# Building a Two-Helix Binder on a Plant Ubiquitin Ligase Helix

## The surface and the starting design

The surface covered here is one face of a long helical stretch, where greasy and aromatic side chains are interspersed with lysines and a few polar groups. It belongs to a RING-type E3 ubiquitin transferase from the parasitic plant *Cuscuta campestris*, or perhaps to one domain of it. Enzymes of this class help attach ubiquitin to other proteins.

Target sequence: MKEKLVEQAEAYQGLFAKHEGLLKSAKESNEQAKWKIAELAEKAGQTGQLEEENAQLRAEMERERSDRVVHAVAWAAQTREVCCPGTS

Starting binder sequence: SLIDEAREILSEINETEEEKTKIYSEIFKAFPEGLSGKISEEEAQKKLKELEKKRISTIKKSSKLNKLLNSLIKEIESQ

Computed backbone of the complex, before any changes:
Amino acid sequence: MKEKLVEQAEAYQGLFAKHEGLLKSAKESNEQAKWKIAELAEKAGQTGQLEEENAQLRAEMERERSDRVVHAVAWAAQTREVCCPGTS
Amino acid sequence: SLIDEAREILSEINETEEEKTKIYSEIFKAFPEGLSGKISEEEAQKKLKELEKKRISTIKKSSKLNKLLNSLIKEIESQ
Repeated sequence: MKEKLVEQAEAYQGLFAKHEGLLKSAKESNEQAKWKIAELAEKAGQTGQLEEENAQLRAEMERERSDRVVHAVAWAAQTREVCCPGTS
Repeated sequence: SLIDEAREILSEINETEEEKTKIYSEIFKAFPEGLSGKISEEEAQKKLKELEKKRISTIKKSSKLNKLLNSLIKEIESQ
């Protein structure tokens, strides 16, 4: 009866020694995963900033193109007025 | 987000490693209690059987969490 407990204790001591070695390896692996996740988070943030800046630049370019059209239309209308007044 | 999910799973992995160590501590506590007569041998064996089930369950959980974390990291890298 107590001999069974002693045998079990010895078996678990062996398993625990293996676990301690595996724990060290797991701790190192988890630290590497932590840094990998932080790297990926930084890249995602940088990509988001660039996409936002790109969208803002595209919107600005479109406003500039639209303003040129408005200016060209106004110039064309003014030129018609000066060149052909009273053609109503 | 996938990043937030990966961080949560890594946190669960760390908690599961702590649980494994705690289970071993409880196992090693049961032996001197059973040998000294503080608890009966039958009570010690019942406690050890329960703790062994928890130990195995915790190992299976750790394996599943590690596979999930690896899959998530690969998915994030593909984006």

The structures and the outcomes below were all computed by a predictive model; no experiment has tested them.

The binder was a 79-residue miniprotein that laid two helices along the target. In the starting model, its first helix did most of the work. Near its beginning, binder residues I3, A6 and R7 lay against target I37, with I3 also reaching L40 and A41. In the middle, L10 sat on N30, A33 and K34, while N14 hydrogen-bonded to N30. Farther along, Y24, F28 and F31 covered a greasy, aromatic stretch of the target that included L5, Y12, L15 and F16.

The second helix added polar contacts. Binder E41 hydrogen-bonded to the backbone of target K2, Q45 to Q8, and E52 to Y12. Near the binder's end, E77 formed a salt bridge with K36. This design was the first "current lead", the version on which each new mutant was built.

## 1. R to L at position 7

Against the target, the mutant with R to L at position 7 was predicted to perform far worse than the current lead, which stayed unchanged. R7, on the first helix, had rested against target I37. With L there, the model gave no pose that could be trusted, so the new side chain's contacts are unknown. The size of the loss is not explained by the old contact, since a greasy leucine might have been expected to suit an isoleucine.

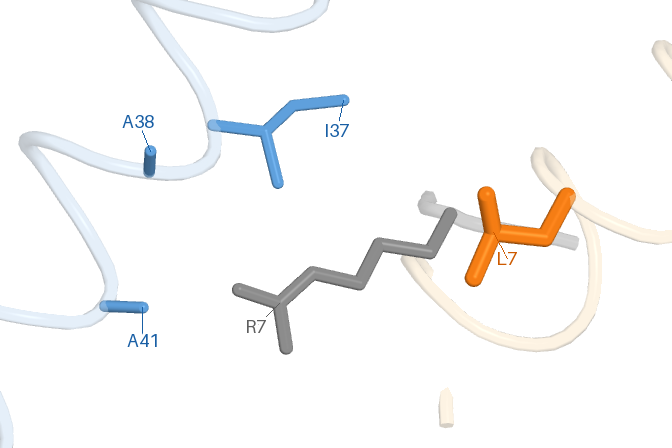
R to L at position 7, laid onto the earlier design's pose, with the old side chain in gray, the new one in orange and target residues I37, A38 and A41 in blue. Here and below, any dashes link polar atoms that lie close in one sampled model; a bond that most other predictions lack is treated as absent in the text.

## 2. F to L at position 28 and E to R at position 77

For the mutant combining F to L at position 28 with E to R at position 77, the predicted affinity showed a large loss, and the lead was kept. F28 had packed against target Y12, Q13 and F16, while E77 had paired with K36 and touched L40. No reliable pose emerged for the double mutant. One likely contributor is charge: arginine at position 77 would put a positive group where a negative one had met a lysine. The two mutations were not separated, so the share of each is unknown.

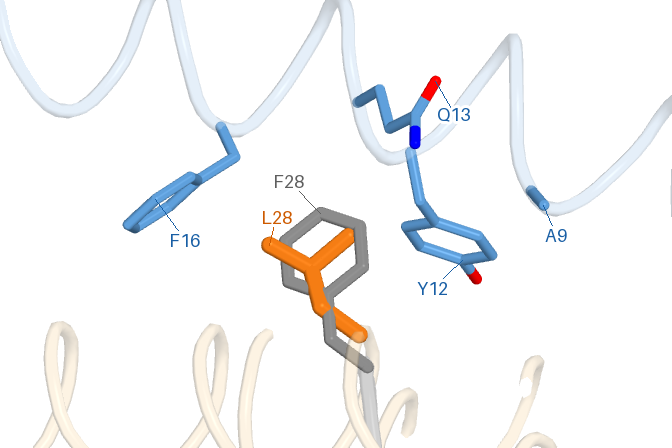
F to L at position 28, shown with target residues A9, Y12, Q13 and F16.

## 3. L to V at position 10 and L to Q at position 69

Consider L to V at position 10 together with L to Q at position 69. Relative to the current lead, the binder's predicted affinity for the target was lowered by a wide margin, and neither mutation was carried forward. L10 had packed on target N30, A33 and K34; L69, on the second helix, had made only light contact with A33 and I37. The model could not place this mutant with confidence. Valine is smaller than leucine, and glutamine is polar, so a weaker greasy contact is a plausible reason, though the pair cannot be untangled.

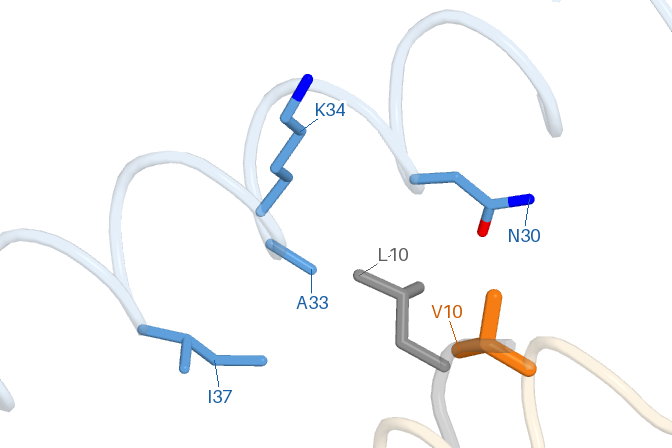
L to V at position 10, laid onto the earlier design's pose, with target residues N30, A33, K34 and I37.

## 4. A to I at position 6 and E to S at position 17

Carrying A to I at position 6 and E to S at position 17, the binder was predicted to attach to the target far less firmly, so the lead did not change. The new I6 still packed on target I37, as A6 had. S17 kept slight contact with H19 and L23 but no longer touched A26. More was lost nearby: I3 came away from L40, L10 from A33, and N14 gave up its hydrogen bond to N30. The bulkier side chain at position 6 may have disturbed its neighbors, but the serine changed at the same time.

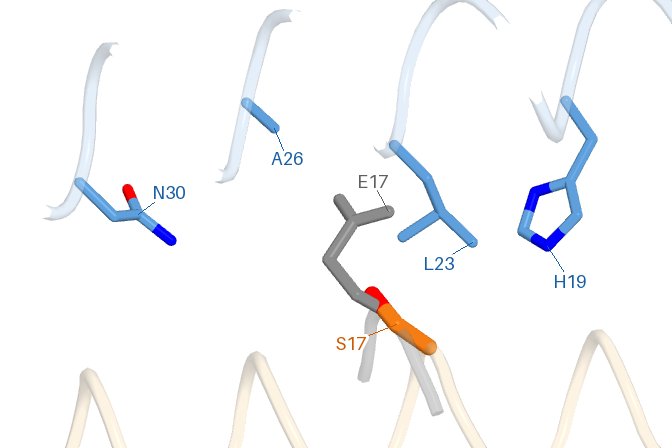
E to S at position 17, shown with target residues H19, L23, A26 and N30.

## 5. L to K at position 10 and E to F at position 77

With L to K at position 10 and E to F at position 77, this binder was predicted to grip the target much worse, and the lead stood. The original L10 had packed against target N30, A33 and K34, and E77 had bridged to K36. The new pose was too uncertain to interpret. Charge offers a reasonable inference for both sites: the lysine would bring a positive group close to K34, and the phenylalanine could not replace the salt bridge to K36. Again, the mutant does not show which change mattered more.

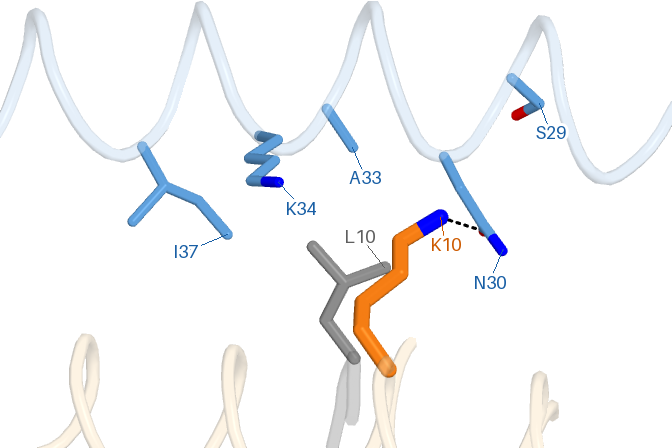
L to K at position 10, shown with target residues S29, N30, A33, K34 and I37.

## 6. E to H at position 77

Against the target, E to H at position 77 made for a much worse binder by prediction, and it was not adopted. This mutant changed nothing else, so the loss belonged to position 77. E77 had packed on target K36 and L40 and formed a salt bridge with K36. Histidine carries no negative charge to offer that lysine, which probably contributed to the loss. The model gave no dependable pose showing where the histidine went.

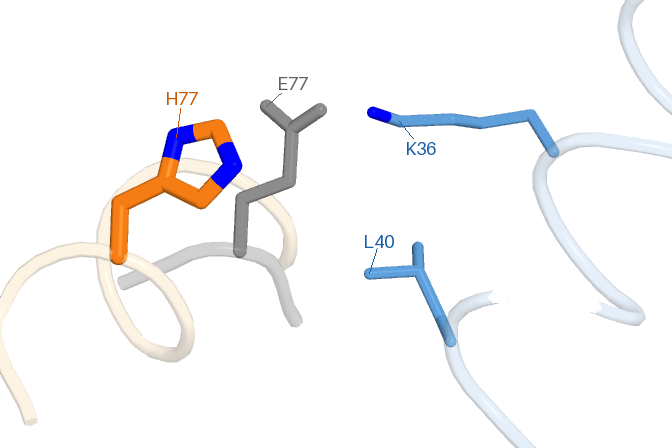
E to H at position 77, laid onto the earlier design's pose, with target residues K36 and L40.

## 7. F to Q at position 31 and L to R at position 69

Against the target, the mutant with F to Q at position 31 and L to R at position 69 was predicted to perform far worse than the current lead, which remained in place. F31 had packed on target L5, Q8, A9 and Y12, near the end of the first helix. L69 had only brushed A33 and I37. No trustworthy pose was available for the mutant. Both replacements exchanged a greasy side chain for a polar or charged one, a poor match for the nonpolar parts of these sites, but their effects were not isolated.

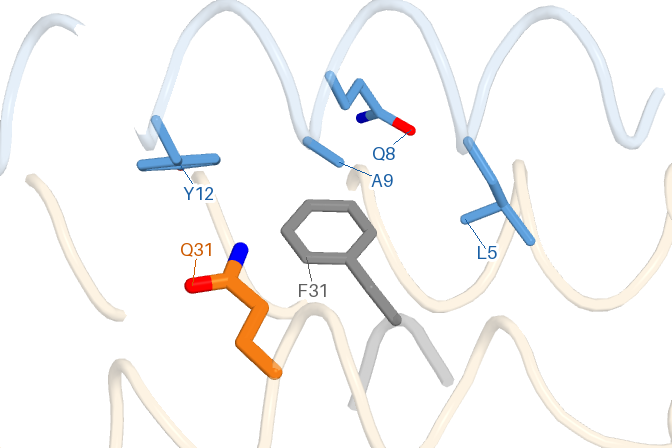
F to Q at position 31, laid onto the earlier design's pose, with target residues L5, Q8, A9 and Y12.

## 8. E to L at position 77

For E to L at position 77, the predicted affinity showed a clear loss, though not an extreme one, and the lead was retained. E77 had both packed on target K36 and L40 and held a salt bridge with K36. L77 stayed in the same area but made only light contact with those two residues. Leucine could in principle suit L40, yet it cannot pair with a lysine's charge, and the missing salt bridge is the likeliest reason for the loss.

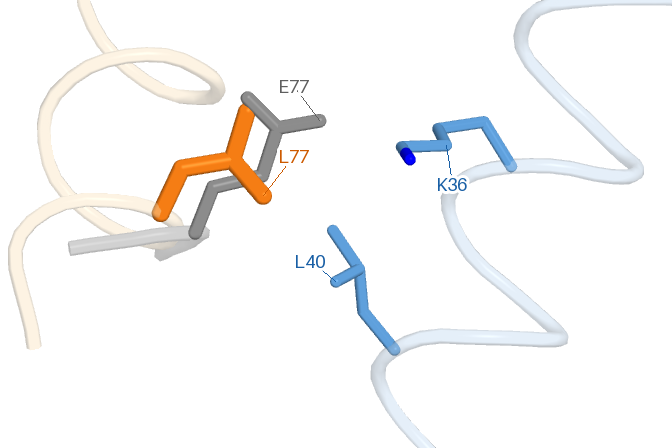
E to L at position 77, shown with target residues K36 and L40.

## 9. N to I at position 14

Consider N to I at position 14. Relative to the current lead, the binder's predicted affinity for the target was raised, and this mutant became the new lead. N14 had hydrogen-bonded to target N30; I14 merely grazed that residue. Meanwhile, binder E17, one turn farther along the helix, gained a hydrogen bond to N30. That new bond replaced the old one in kind, but the contacts do not establish why the exchange came out ahead.

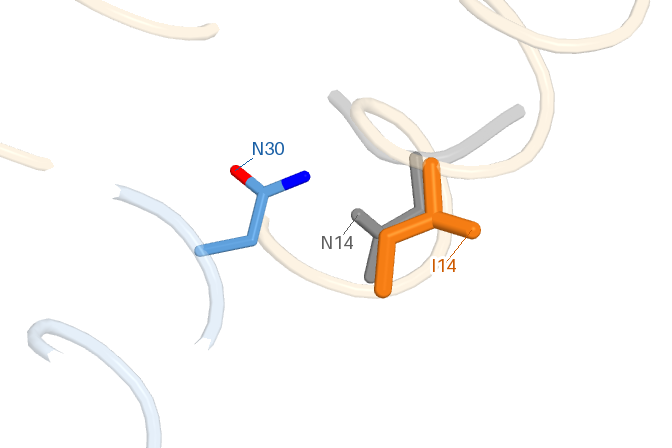
N to I at position 14, shown with target residue N30.

## 10. I to N at position 13 and Q to T at position 45

Carrying I to N at position 13 and Q to T at position 45, on top of I14, the binder was predicted to attach to the target less firmly. The lead kept its I13 and Q45.

The new N13 hydrogen-bonded to target N30, where I13 had made only slight contact. On the second helix, T45 lightly touched K4 and L5, whereas Q45 had packed on K4 and hydrogen-bonded to Q8. Elsewhere, L10 gained contact with I37, I14 with N30, and E17 with A26. Against these gains, I3 lost L40, E17 lost its hydrogen bond to N30, and T21 lost its hydrogen bond to H19. Threonine's shorter side chain may explain the weaker contact at position 45, but the overall result belongs to the pair.

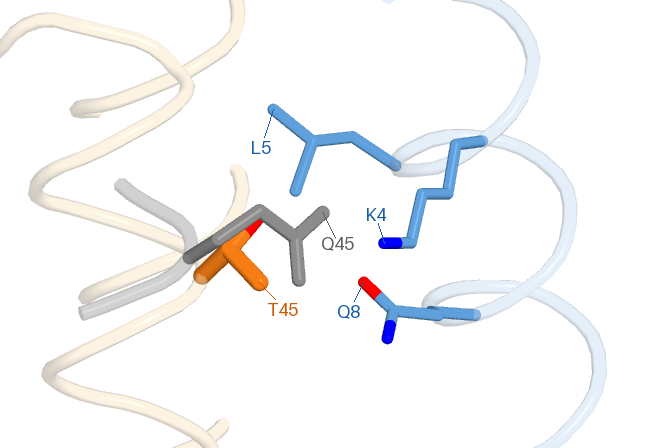
Q to T at position 45, shown with target residues K4, L5 and Q8.

## 11. K to I at position 20 and Y to F at position 24

With K to I at position 20 and Y to F at position 24, this binder was predicted to grip the target better. Both mutations joined I14 in the new lead. K20 had barely met target H19, while I20 packed against it. F24 kept the same partners as Y24: L15, F16 and H19. The fuller contact from a nonpolar side chain at position 20 may have helped. At position 24, the aromatic ring remained and only the hydroxyl was lost. Since the mutations came together, neither can claim the gain.

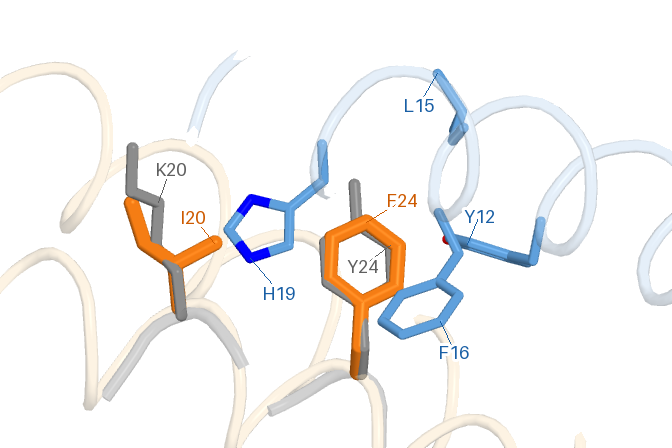
Y to F at position 24 and K to I at position 20, shown with target residues Y12, L15, F16 and H19.

## 12. E to I at position 52

Against the target, E to I at position 52 made for a much worse binder by prediction, and the lead kept its glutamate. E52, on the second helix, had both packed on target Y12 and hydrogen-bonded to it. I52 still packed there but could not form a side-chain hydrogen bond. The binder's pose also shifted: E17 lost L23, Q45 lost K4, and I73 lost I37. The missing polar contact is a plausible start to the problem, though the wider shift makes the cause hard to pin down.

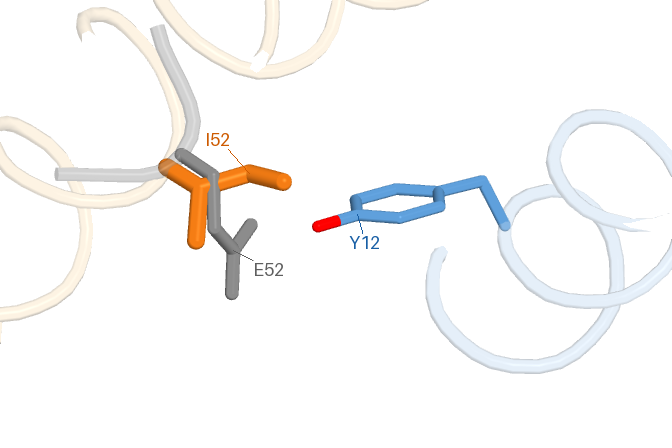
E to I at position 52, shown with target residue Y12.

## 13. E to N at position 17

Against the target, the mutant with E to N at position 17 was predicted to perform about on par with the current lead, which was left as it was. E17 had packed on target L23 and hydrogen-bonded to N30. N17 kept the packing but lost the hydrogen bond. Asparagine's shorter side chain may account for that lost reach. The near-equal outcome suggests that this particular bond contributed little to the predicted affinity.

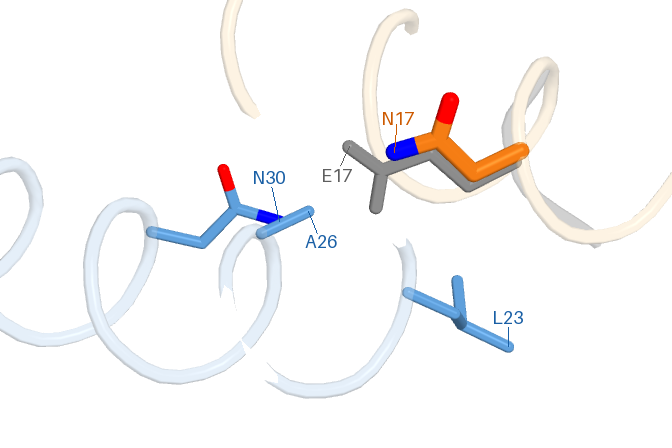
E to N at position 17, shown with target residues L23, A26 and N30.

## 14. I to L at position 76

For I to L at position 76, the predicted affinity was close to parity, and the lead kept its isoleucine. Both side chains packed on target L40 from near the end of the second helix. Binder Q45 lost its packing on K4, without a noticeable cost overall. Isoleucine and leucine are similar in size and equally nonpolar, which fits the small effect.

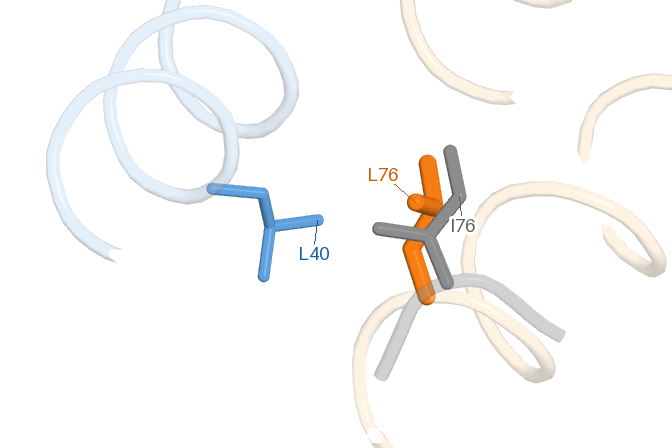
I to L at position 76, shown with target residue L40.

## 15. E to L at position 77, in the newer lead

Consider E to L at position 77 again, now alongside I14, I20 and F24. Relative to the current lead, the binder's predicted affinity for the target was lowered, and E77 stayed. The glutamate had packed on target K36 and L40 and bridged to K36. L77 instead met R58, M61 and E62, with its backbone hydrogen-bonding to R58.

Other contacts moved as well. I14 gained N30, and both E17 and I20 gained W75, while R7 and I73 lost I37. Losing the charge pair with K36 is again the simplest inference, and the new contacts evidently did not make up for it in the prediction.

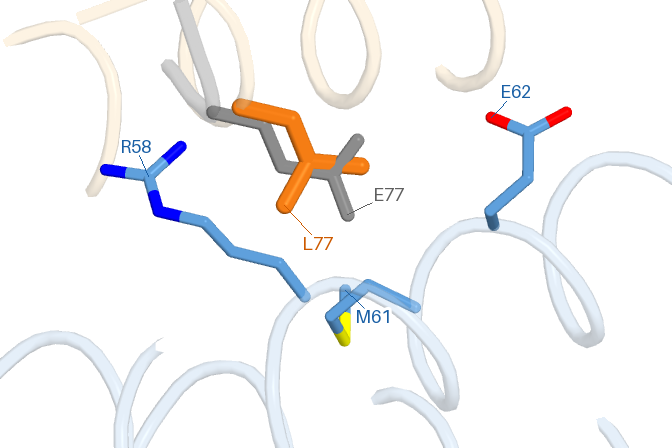
E to L at position 77, with the old binder laid onto the new pose and target residues R58, M61 and E62 shown.

## 16. E to N at position 17 and F to L at position 31

Carrying E to N at position 17 and F to L at position 31, the binder was predicted to attach to the target with about equal firmness, and the lead was not replaced. N17 again kept L23 and lost the hydrogen bond to N30. F31 had packed on target L5, Q8, A9 and Y12; L31 packed only on A9. Leucine is still nonpolar, which may have softened the change, but the contacts alone do not explain why losing so many partners cost so little.

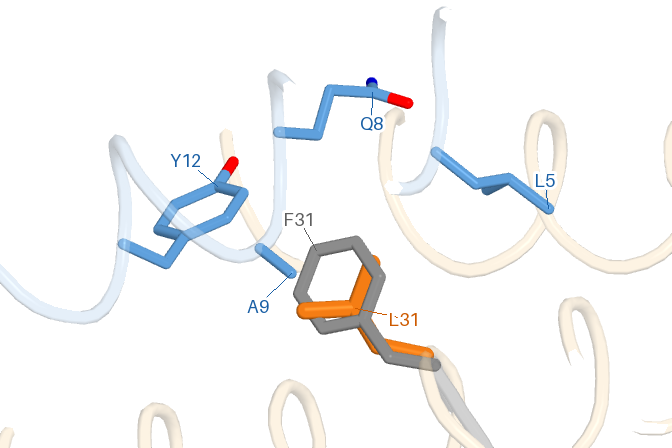
F to L at position 31, shown with target residues L5, Q8, A9 and Y12.

## 17. F to Q at position 24 and E to Y at position 77

With F to Q at position 24 and E to Y at position 77, this binder was predicted to grip the target much worse, and neither mutation was kept. Q24 still packed on target F16 and H19 but lost L15. Y77 held on to L40 but lost K36 and its salt bridge. I27 gained F16, while T21 lost its hydrogen bond to H19, F28 lost Y12, and I73 lost I37. A polar side chain in a greasy, aromatic site and a missing negative charge are both reasonable suspects, but the mutant cannot divide the blame.

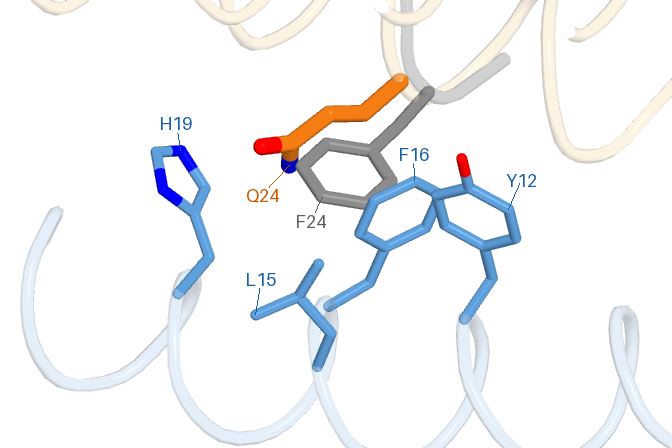
F to Q at position 24, shown with target residues Y12, L15, F16 and H19.

## The design that emerged

The best design overall was the lead from mutant 11, which differed from the start by three mutations: N to I at position 14, K to I at position 20, and Y to F at position 24. It was predicted to bind far better than the starting design, with a confidently modelled interface.

Final binder sequence: SLIDEAREILSEIIETEEEITKIFSEIFKAFPEGLSGKISEEEAQKKLKELEKKRISTIKKSSKLNKLLNSLIKEIESQ

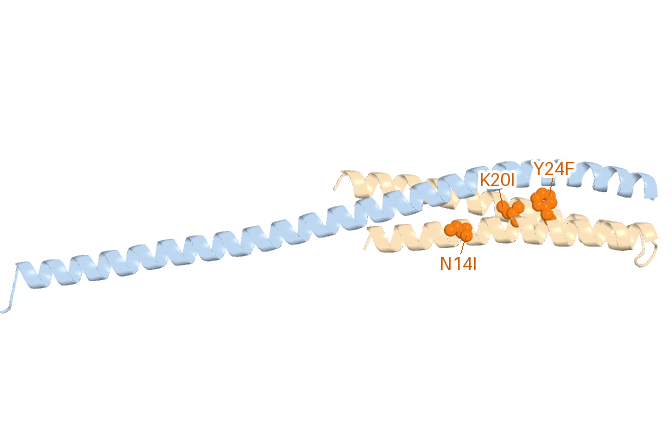
The whole final complex, with the target in pale blue, the binder in pale orange and the side chains that differ from the start as orange spheres.

## What this target wants from a binder

The predictions favored a first helix with a mostly nonpolar face. Binder I3 and L10 covered the target around N30, A33, I37 and L40, while F24, I27, F28 and F31 covered the stretch from L5 to H19. Polar or charged replacements at positions 10, 24 and 31 all appeared in much weaker mutants, but always beside a second mutation, so these warnings are provisional. Position 31 seemed to accept leucine. Isoleucine at position 14 was favored on its own, and isoleucine at 20 with phenylalanine at 24 was favored as a pair.

The second helix needed well-placed polar groups. The clearest case was position 77, where a negative side chain faced target K36. Histidine and leucine each did worse there alone, and arginine, phenylalanine and tyrosine all appeared in losing combinations. E52, facing Y12, was also worth keeping. Q45, which contacted K4 and Q8, probably was too, although its replacement was tested only with another change.

Some positions were more forgiving: asparagine at 17 and leucine at 76 left the prediction nearly unchanged. R7 was not forgiving of leucine, for reasons the contacts leave open. Overall, the predictions favor keeping the greasy face of the first helix, preserving the acids opposite K36 and Y12, and avoiding the assumption that any added greasy side chain, or any added hydrogen bond, will help.